Side-chain changes in an antibody Fv against a Globicatella HotDog domain

The site on this HotDog ACOT-type domain-containing protein from Globicatella posed a problem of mixed chemistry. Acidic and basic side chains lay among exposed loop backbone and small nonpolar patches, and a binder covering any of the polar groups had to compensate for the water it displaced.

Target sequence: MEKNEKYCQDSRTVTTHYILPSDTNGHGTLYGGRLMEMIDSVAYLAFAKHTRLVGVTASMDQLNFIAPLPEGDAVTIDTFVSGVSNRSVEVFCKVTGEHPQKGKTYLAATAFLTFVATQKPEHPEGIVAVIPQTDEEKLVCEGYERRRTARLNDREKDKEFNNRLTLN

Starting Fv: VH: EVQLVESGGGLVQPGGSLRLSCAASGFASSLSIMNWVRQAPGKGLEWVGQIEVKSKSYTTHYAESVKGRFTISRDDSKNSLYLQMNSLKTEDTAVYYCARIYFPTRVITYWGQGTTVTVSS VL: DIVMTQTPLSLSVTPGQPASISCKSSQSVVDDEDVTSLNWVLQKPGQSPQRLIYEVSDRFSGVPDRFSGSGSGTDFTLKISRVEAEDVGVYYCMQSEGLITFGQGTKLEIK

Computed backbone of the complex, before any changes:
């Protein structure tokens, strides 16, 4: 049987980091830029596991900073592929923090990233579809078509906006 | 091996009904937009209708010439596609093919062998 | 509905010579990721349609490299570099960006 599907678990990529003083801003919390770097790198691995292709980040969408990540906490970046189209893949990212001495976890951020394959798939079925299994995976994947439609609509509006920006 | 096999064709009088089946194997039905395409004797290919995947709520679409008379359904547990044809007309005489479009890329990946429907008095 | 228009509707070709078939769509068949859902299908005498080319220019497995597709926007071409006896049949262009529509077909015959 032809393998046309992969599960969210097949791409799932999880990393955990200890937040050091050098990672923090003047408020003692993880730099937003550092967090974005962590998100992008871990999400790219989910893309690569799912597609086995080379790609690039096209956008980081709906990045929501929910709670600060203070120095001394652990941050976990948990990603999986949440939807695919012909040449692009959406990856969901859930960021959680933990106070290691207390073992209490909290939701710190969520994001969706879109990667575009830079290699053409070698057969007509292209990038394999993704199938959710857990309730959380189903919740995330159910929204894919709505999120993709919104991104496409925004891209059309952005073209006109961008054309009016100065390049001096 | 991938196969699409149509059945249920035959001779029927105008105004009659007929139900066609397409048995599929070797590919995932959840990724398959299934289509009916027909070819009248000596004519070209004509799209009849389609049924979407489950994630698109099995939405159906029909050519104007058959709308209201033909109904497409599917049973993914049996890998089967159906075409219910009612109020048949002589111009419905054709070979009927099922065809699979791979949902993400919208490429026709497989064709069936066809089943013949003849509508005459 | 996207109308697909093929020319010519009939071709008579000497074996070994090239053949060219034009297909024009009434509107763009390019999707939002710049993928063009333009396909070519061959129906040999007495047979069901068989897949030939997808995405304008990509051959399905088993299709000889003498078949090539090209084009962009609304104008597309199928070329056969050296026609062989087994190439006889009716060639259809078709789009699958929207609801499927077919060209009228081009009958290829050997002189």
């Amino acid at each position: 049987m032809e393998k046309n599907e992969k599960y969210c678990q097949d791409s799932r990529t999880v990393t955990t980091h200890y937040i050091l003083p050098s990672d923090t801003n003047g408020h003692g919390t993880l730099y937003g830029g550092r967090l974005m770097e962590m998100i992008d790198s871990v999400a790219y691995l989910a893309f690569a596991k799912h597609t086995r292709l080379v790609g690039v980040t096209a956008s980081m969408d709906q990045l929501n900073f929910i709670a600060p990540l203070p120095e001394g906490d652990a941050v976990t970046i948990d990603t999986f592929v949440s939807g695919v189209s012909n040449r692009s893949v959406e990856v969901f990212c859930k960021v959680t923090g933990e106070h290691p001495q207390k073992g209490k976890t909290y939701l710190a951020a969520t994001a969706f990233l879109t990667f575009v394959a830079t290699q053409k798939p070698e057969h007509p079925e292209g990038i394999v579809a993704v199938i959710p299994q857990t309730d959380e995976e189903k919740l995330v994947c159910e929204g894919y078509e709505r999120r993709r439609t919104a991104r496409l609509n925004d891209r059309e509006k952005d073209k006109e906006f961008n054309n009016r920006l100065t390049l001096n | 091996e991938v196969q699409l096999v149509e059945s249920g064709g035959g001779l029927v009088q105008p105004g009659g009904s007929l139900r066609l089946s397409c048995a599929a194997s070797g590919f995932a039905s959840s990724l398959s937009i299934m289509n009916w395409v027909r070819q009248a004797p000596g004519k070209g290919l004509e799209w009849v209708g389609q049924i979407e995947v489950k994630s698109k709520s099995y939405t159906t679409h029909y050519a104007e010439s058959v709308k209201g008379r033909f109904t497409i359904s599917r049973d993914d547990s049996k890998n089967s596609l159906y075409l219910q044809m009612n109020s048949l007309k002589t111009e419905d005489t054709a070979v009927y093919y099922c065809a699979r479009i791979y949902f993400p890329t919208r490429v026709i990946t497989y064709w069936g062998q066809g089943t013949t429907v003849t509508v005459s008095s | 509905d996207i109308v697909m228009t093929q020319t010519p509707l009939s071709l008579s070709v000497t074996p070994g010579q090239p053949a060219s078939i034009s297909c024009k769509s009434s509107q763009s068949v390019v999707d939002d990721e710049d993928v063009t859902s333009l396909n070519w299908v061959l129906q040999k005498p007495g047979q069901s349609p068989q897949r030939l080319i997808y995405e304008v220019s990509d051959r399905f497995s088993g299709v000889p490299d003498r078949f090539s597709g090209s084009g962009s926007g609304t104008d597309f071409t199928l070329k056969i570099s050296r026609v062989e006896a087994e190439d006889v049949g009716v060639y259809y262009c078709m789009q699958s960006e929207g609801l499927i529509t077919f060209g009228q077909g081009t009958k290829l015959e050997i002189k």

All structures were computer models, and effects on binding were predicted from those models, not measured. Binder residues are labelled heavy or light and numbered sequentially along each chain.

In the starting model, light Asp32, Glu33, Glu55 and Asp58 formed salt bridges with basic target residues, while the heavy chain met the target's N-terminal segment and the loop around Glu125. Each step was compared with the template, meaning the best design up to that point.

Step 1. Heavy Thr105Trp, heavy Tyr110Arg and light Asp58Trp, compared with the template, produced looser predicted binding. Heavy Thr105 had hydrogen-bonded to the backbone of target Pro124, heavy Tyr110 had grazed target Glu125, and light Asp58 had paired with target Lys120. The variant could not be placed reliably on the target. Replacing small polar groups with bulky indoles may have been costly, but no single change could be blamed, and none was kept.

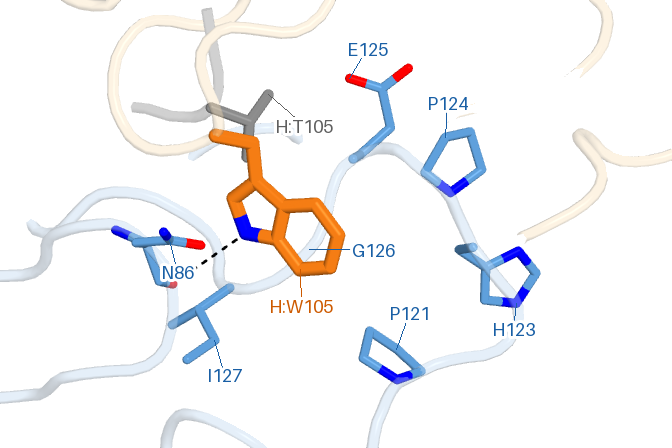
Heavy Thr105Trp is shown near target Asn86, Pro124 and Glu125, with the old side chain gray, the new one orange and target residues blue. Throughout, dashed lines are the polar contacts of just the one model drawn; the text goes by what most predictions agree on, which may be fewer bonds.

Step 2. Introducing light Glu55Trp decreased the predicted affinity. This CDR-L2 glutamate had formed salt bridges with target Arg87 and Lys120, which a neutral tryptophan could not reproduce. No dependable model of the complex emerged, so lost charge pairing was only a likely explanation. The template was retained.

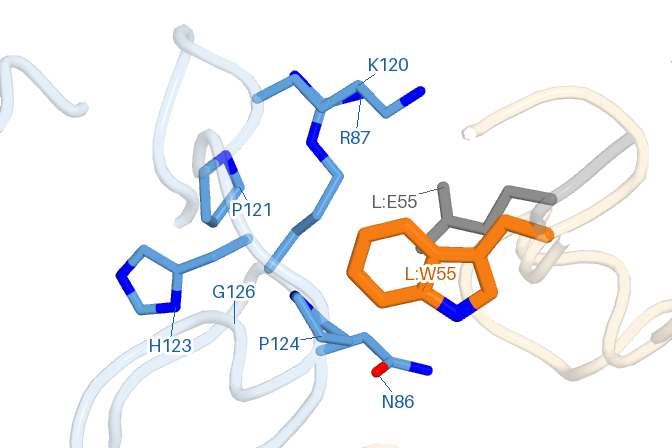
Light Glu55Trp is shown with target Arg87, Lys120 and Pro124.

Step 3. Carrying light Val35Trp, the binder was expected to attach less firmly. The CDR-L1 valine had rested against target Asn86 and Arg87. The much larger tryptophan may not have fitted against that loop, although its position remained uncertain. Valine was kept.

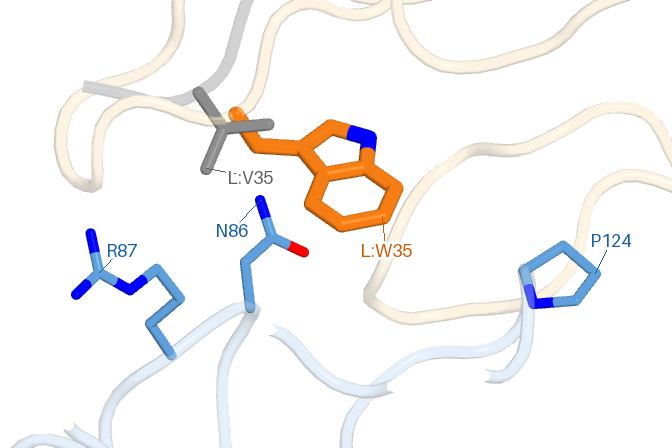
Light Val35Trp is shown with target Asn86, Arg87 and Pro124.

Step 4. Light Ser37Glu gave tighter computed binding than the template. The CDR-L1 serine had made no consistent target contact, whereas glutamate hydrogen-bonded to target Asn86, probably owing to its longer reach. Heavy Pro104 also gained a main-chain hydrogen bond with the same asparagine, while heavy Ser30 lost its bond to target Glu5. This variant became the template.

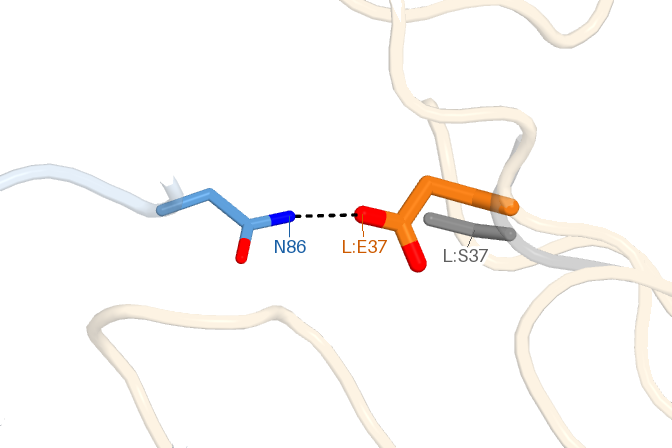
Light Ser37Glu is shown beside target Asn86.

Step 5. Introducing heavy Thr105Phe, heavy Thr109Tyr and light Glu33Tyr greatly decreased the predicted affinity. Light Glu33, in CDR-L1, had hydrogen-bonded to the target backbone from Asn86 to Ser88 and to the Ser88 hydroxyl, and had paired with target Arg148. Heavy Thr105 had bonded to the backbone of target Pro124, while heavy Thr109 had only brushed target Glu125. The aromatic replacements presumably disrupted the polar contacts, but their effects could not be separated and no reliable structure resulted. All were discarded.

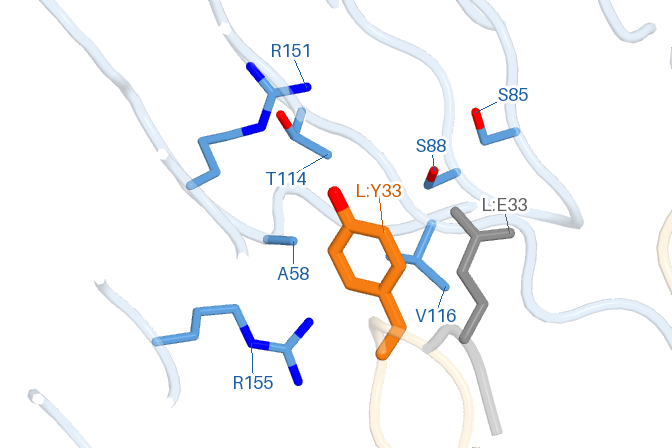
Light Glu33Tyr is shown with target Ser85, Ser88, Arg151 and Arg155.

Step 6. With heavy Phe27Lys and light Glu33Gln, the binder was expected to attach far less firmly. Heavy Phe27, in CDR-H1, had made only marginal contact with target Glu2. Glutamine preserved the size of light Glu33 but removed the charge that suited target Arg148, making it the more plausible cause. Neither change was tested alone, however, and the bound arrangement was unresolved. The template stood.

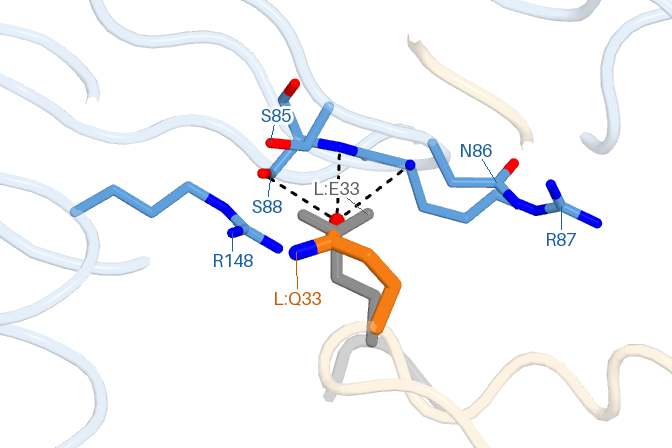
Light Glu33Gln is shown with target Ser85 to Ser88 and Arg148.

Step 7. Light Glu55Tyr produced much looser predicted binding than the template and was dropped. No trustworthy placement was found, but tyrosine's neutral hydroxyl could not have maintained the salt bridges to target Arg87 and Lys120. Together with step 2, this suggested that the basic patch preferred a carboxylate to an aromatic ring.

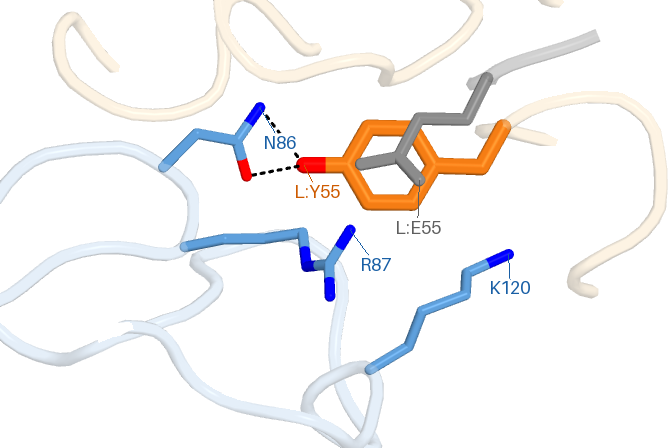
Light Glu55Tyr is shown with target Asn86, Arg87 and Lys120.

Step 8. Introducing heavy Phe103Ile and light Tyr54Leu lowered the computed affinity. Heavy Phe103, in CDR-H3, had lain against target Glu145, and the framework residue light Tyr54 against target Pro124. Smaller branched side chains may have covered these surfaces less well than rings, although the new complex was too uncertain to show it. Neither change was kept.

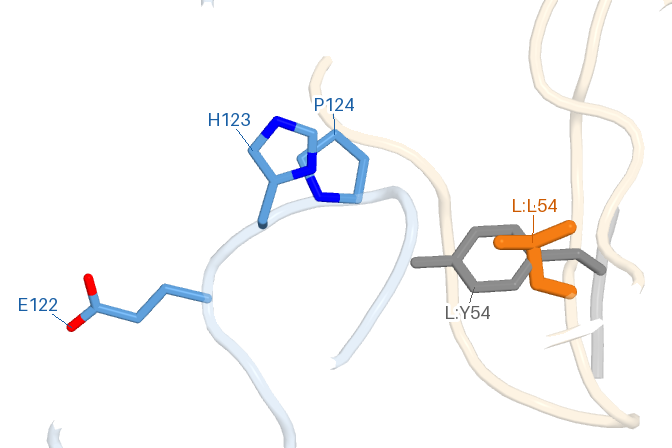
Light Tyr54Leu is shown with target Glu122, His123 and Pro124.

Step 9. Carrying light Tyr54Ile alone, the binder was predicted to attach less firmly. Isoleucine scarcely reached target Pro124, against which tyrosine had packed. Heavy Thr105 also lost its hydrogen bond to that proline's backbone, and light Glu55 its salt bridge to target Lys120. New heavy-chain contacts with target Val84 and Ala129 apparently did not compensate. Aromatic rings stack well on proline, which may explain the preference for tyrosine, and the template was unchanged.

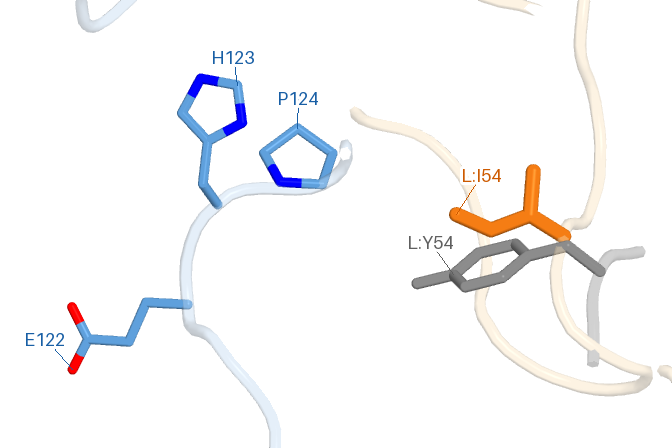
Light Tyr54Ile is shown with target Glu122, His123 and Pro124.

Step 10. Heavy Pro104Leu and heavy Thr105Asn, both in CDR-H3, produced tighter modelled binding than the template. Leucine gave up proline's main-chain bond with target Asn86 but settled against the nonpolar target residues Val84 and Ala129. Asparagine kept threonine's hydrogen bond to the backbone of target Pro124 and also bonded to that of Glu125, a role suited to its amide. Either change could have accounted for the gain, and both entered the template.

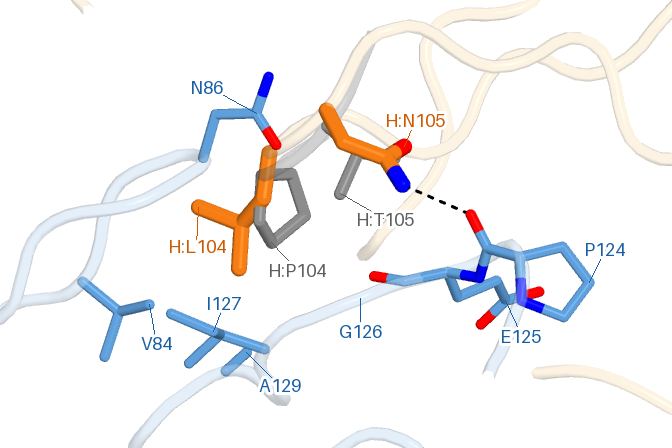
Heavy Thr105Asn and Pro104Leu are shown with target Val84, Asn86, Pro124, Glu125 and Ala129.

Step 11. Introducing heavy Ala28Asp, Ile101Gln and Leu104Pro greatly increased the predicted affinity. The restored proline touched target Ser85 as well as Val84 and Ala129. Heavy position 101 made no stable target contact before or after, and heavy position 28, previously out of contact, now placed a negative charge near target Glu5, which would normally be unfavorable. Elsewhere, heavy Lys56 gained a salt bridge to target Glu145 and heavy Leu31 met target Ile131, while heavy Arg100 lost its bridge to target Glu125. The contacts at the changed positions did not explain so large a gain, which may have reflected a repositioned heavy chain. All three changes were carried forward.

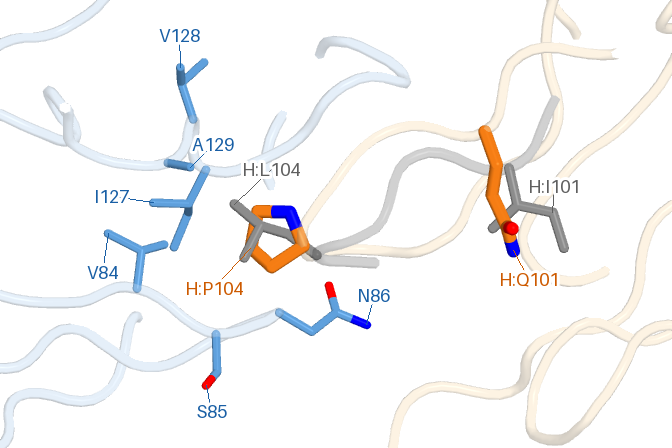
Heavy Leu104Pro and Ile101Gln are shown with target Val84, Ser85, Asn86 and Ala129.

Step 12. With heavy Phe103Val and Pro104Leu, the binder was expected to attach far less firmly. Valine lost phenylalanine's contact with target Ala129, whereas leucine retained proline's partners. The heavy-chain contacts with target Glu145 and Ile131 gained in step 11 also disappeared. Since leucine had been accommodated in step 10, loss of the ring was the likelier cause, though it was not isolated. The template was retained.

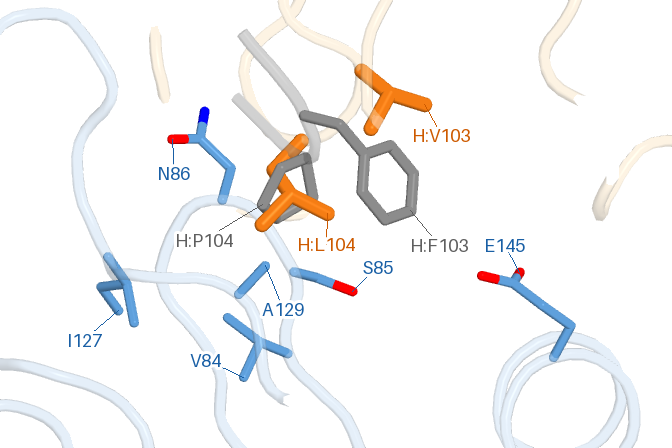
Heavy Pro104Leu and Phe103Val are shown with target Val84, Ser85, Ala129 and Glu145.

Step 13. Heavy Asn105Phe produced much looser computed binding than the template. Phenylalanine lay against target Asn86 and Pro124 but lacked asparagine's hydrogen bonds to the backbone of Pro124 and Glu125. Heavy Pro104 also parted from target Ala129. Nonpolar packing appeared to be a poor substitute for bonding to exposed backbone, and asparagine was kept.

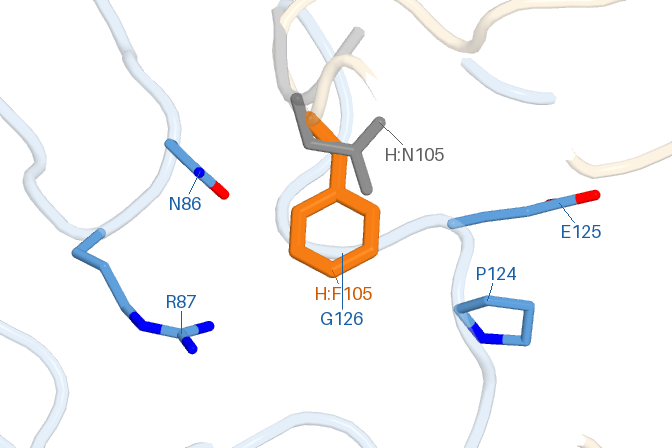
Heavy Asn105Phe is shown with target Asn86, Pro124 and Glu125.

Step 14. Introducing heavy Leu31His left the predicted affinity essentially unchanged. The CDR-H1 leucine had contacted target Glu5 and Ile131, and histidine preserved only the latter contact, suggesting some tolerance at this position. The change was not adopted.

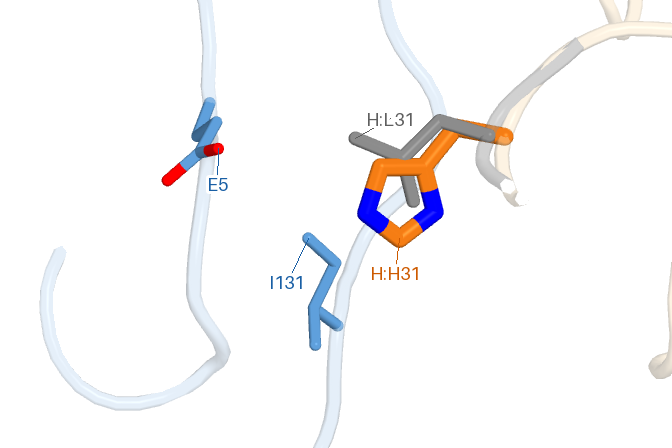
Heavy Leu31His is shown with target Glu5 and Ile131.

The best design was the template from step 11, which had a confidently modelled interface and far better predicted binding than the starting Fv. It carried heavy Ala28Asp, Ile101Gln and Thr105Asn, together with light Ser37Glu.

Final Fv: VH: EVQLVESGGGLVQPGGSLRLSCAASGFDSSLSIMNWVRQAPGKGLEWVGQIEVKSKSYTTHYAESVKGRFTISRDDSKNSLYLQMNSLKTEDTAVYYCARQYFPNRVITYWGQGTTVTVSS VL: DIVMTQTPLSLSVTPGQPASISCKSSQSVVDDEDVTELNWVLQKPGQSPQRLIYEVSDRFSGVPDRFSGSGSGTDFTLKISRVEAEDVGVYYCMQSEGLITFGQGTKLEIK

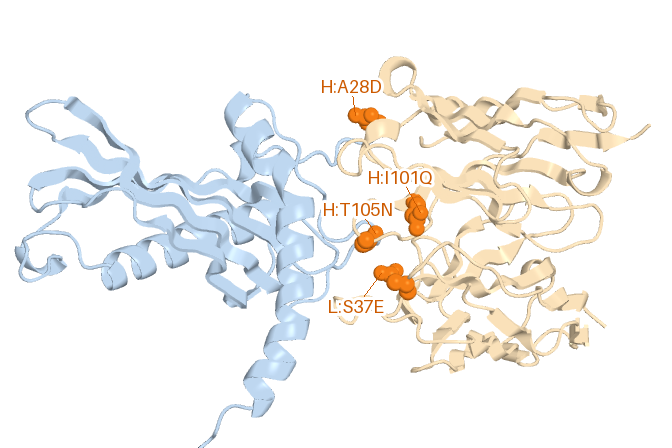
The final complex is shown with the target pale blue, the binder pale orange and the side chains that differ from the start as orange spheres.

Overall, the predictions favored an acidic light-chain surface, with light Glu33 at the target's Asn86 to Ser88 segment and Arg148, light Glu55 at target Arg87, and light Glu37 reaching target Asn86. Light Asp32 and Asp58 paired with target Arg148 and Lys120, respectively, but were not tested singly. The models also preferred a compact valine at light 35 and an aromatic ring at light 54 against target Pro124.

In the heavy chain, they favored a small hydrogen-bond donor such as asparagine at 105, facing the backbone of target Pro124 and Glu125. Support for heavy Phe103 and Pro104 on the target's Val84 and Ala129 patch, and for heavy Lys56 pairing with target Glu145, came from combined changes and was less direct. The predictions argued against removing paired negative charges, shrinking the contacting aromatic rings, or putting bulky rings in place of side chains that formed salt bridges or hydrogen bonds.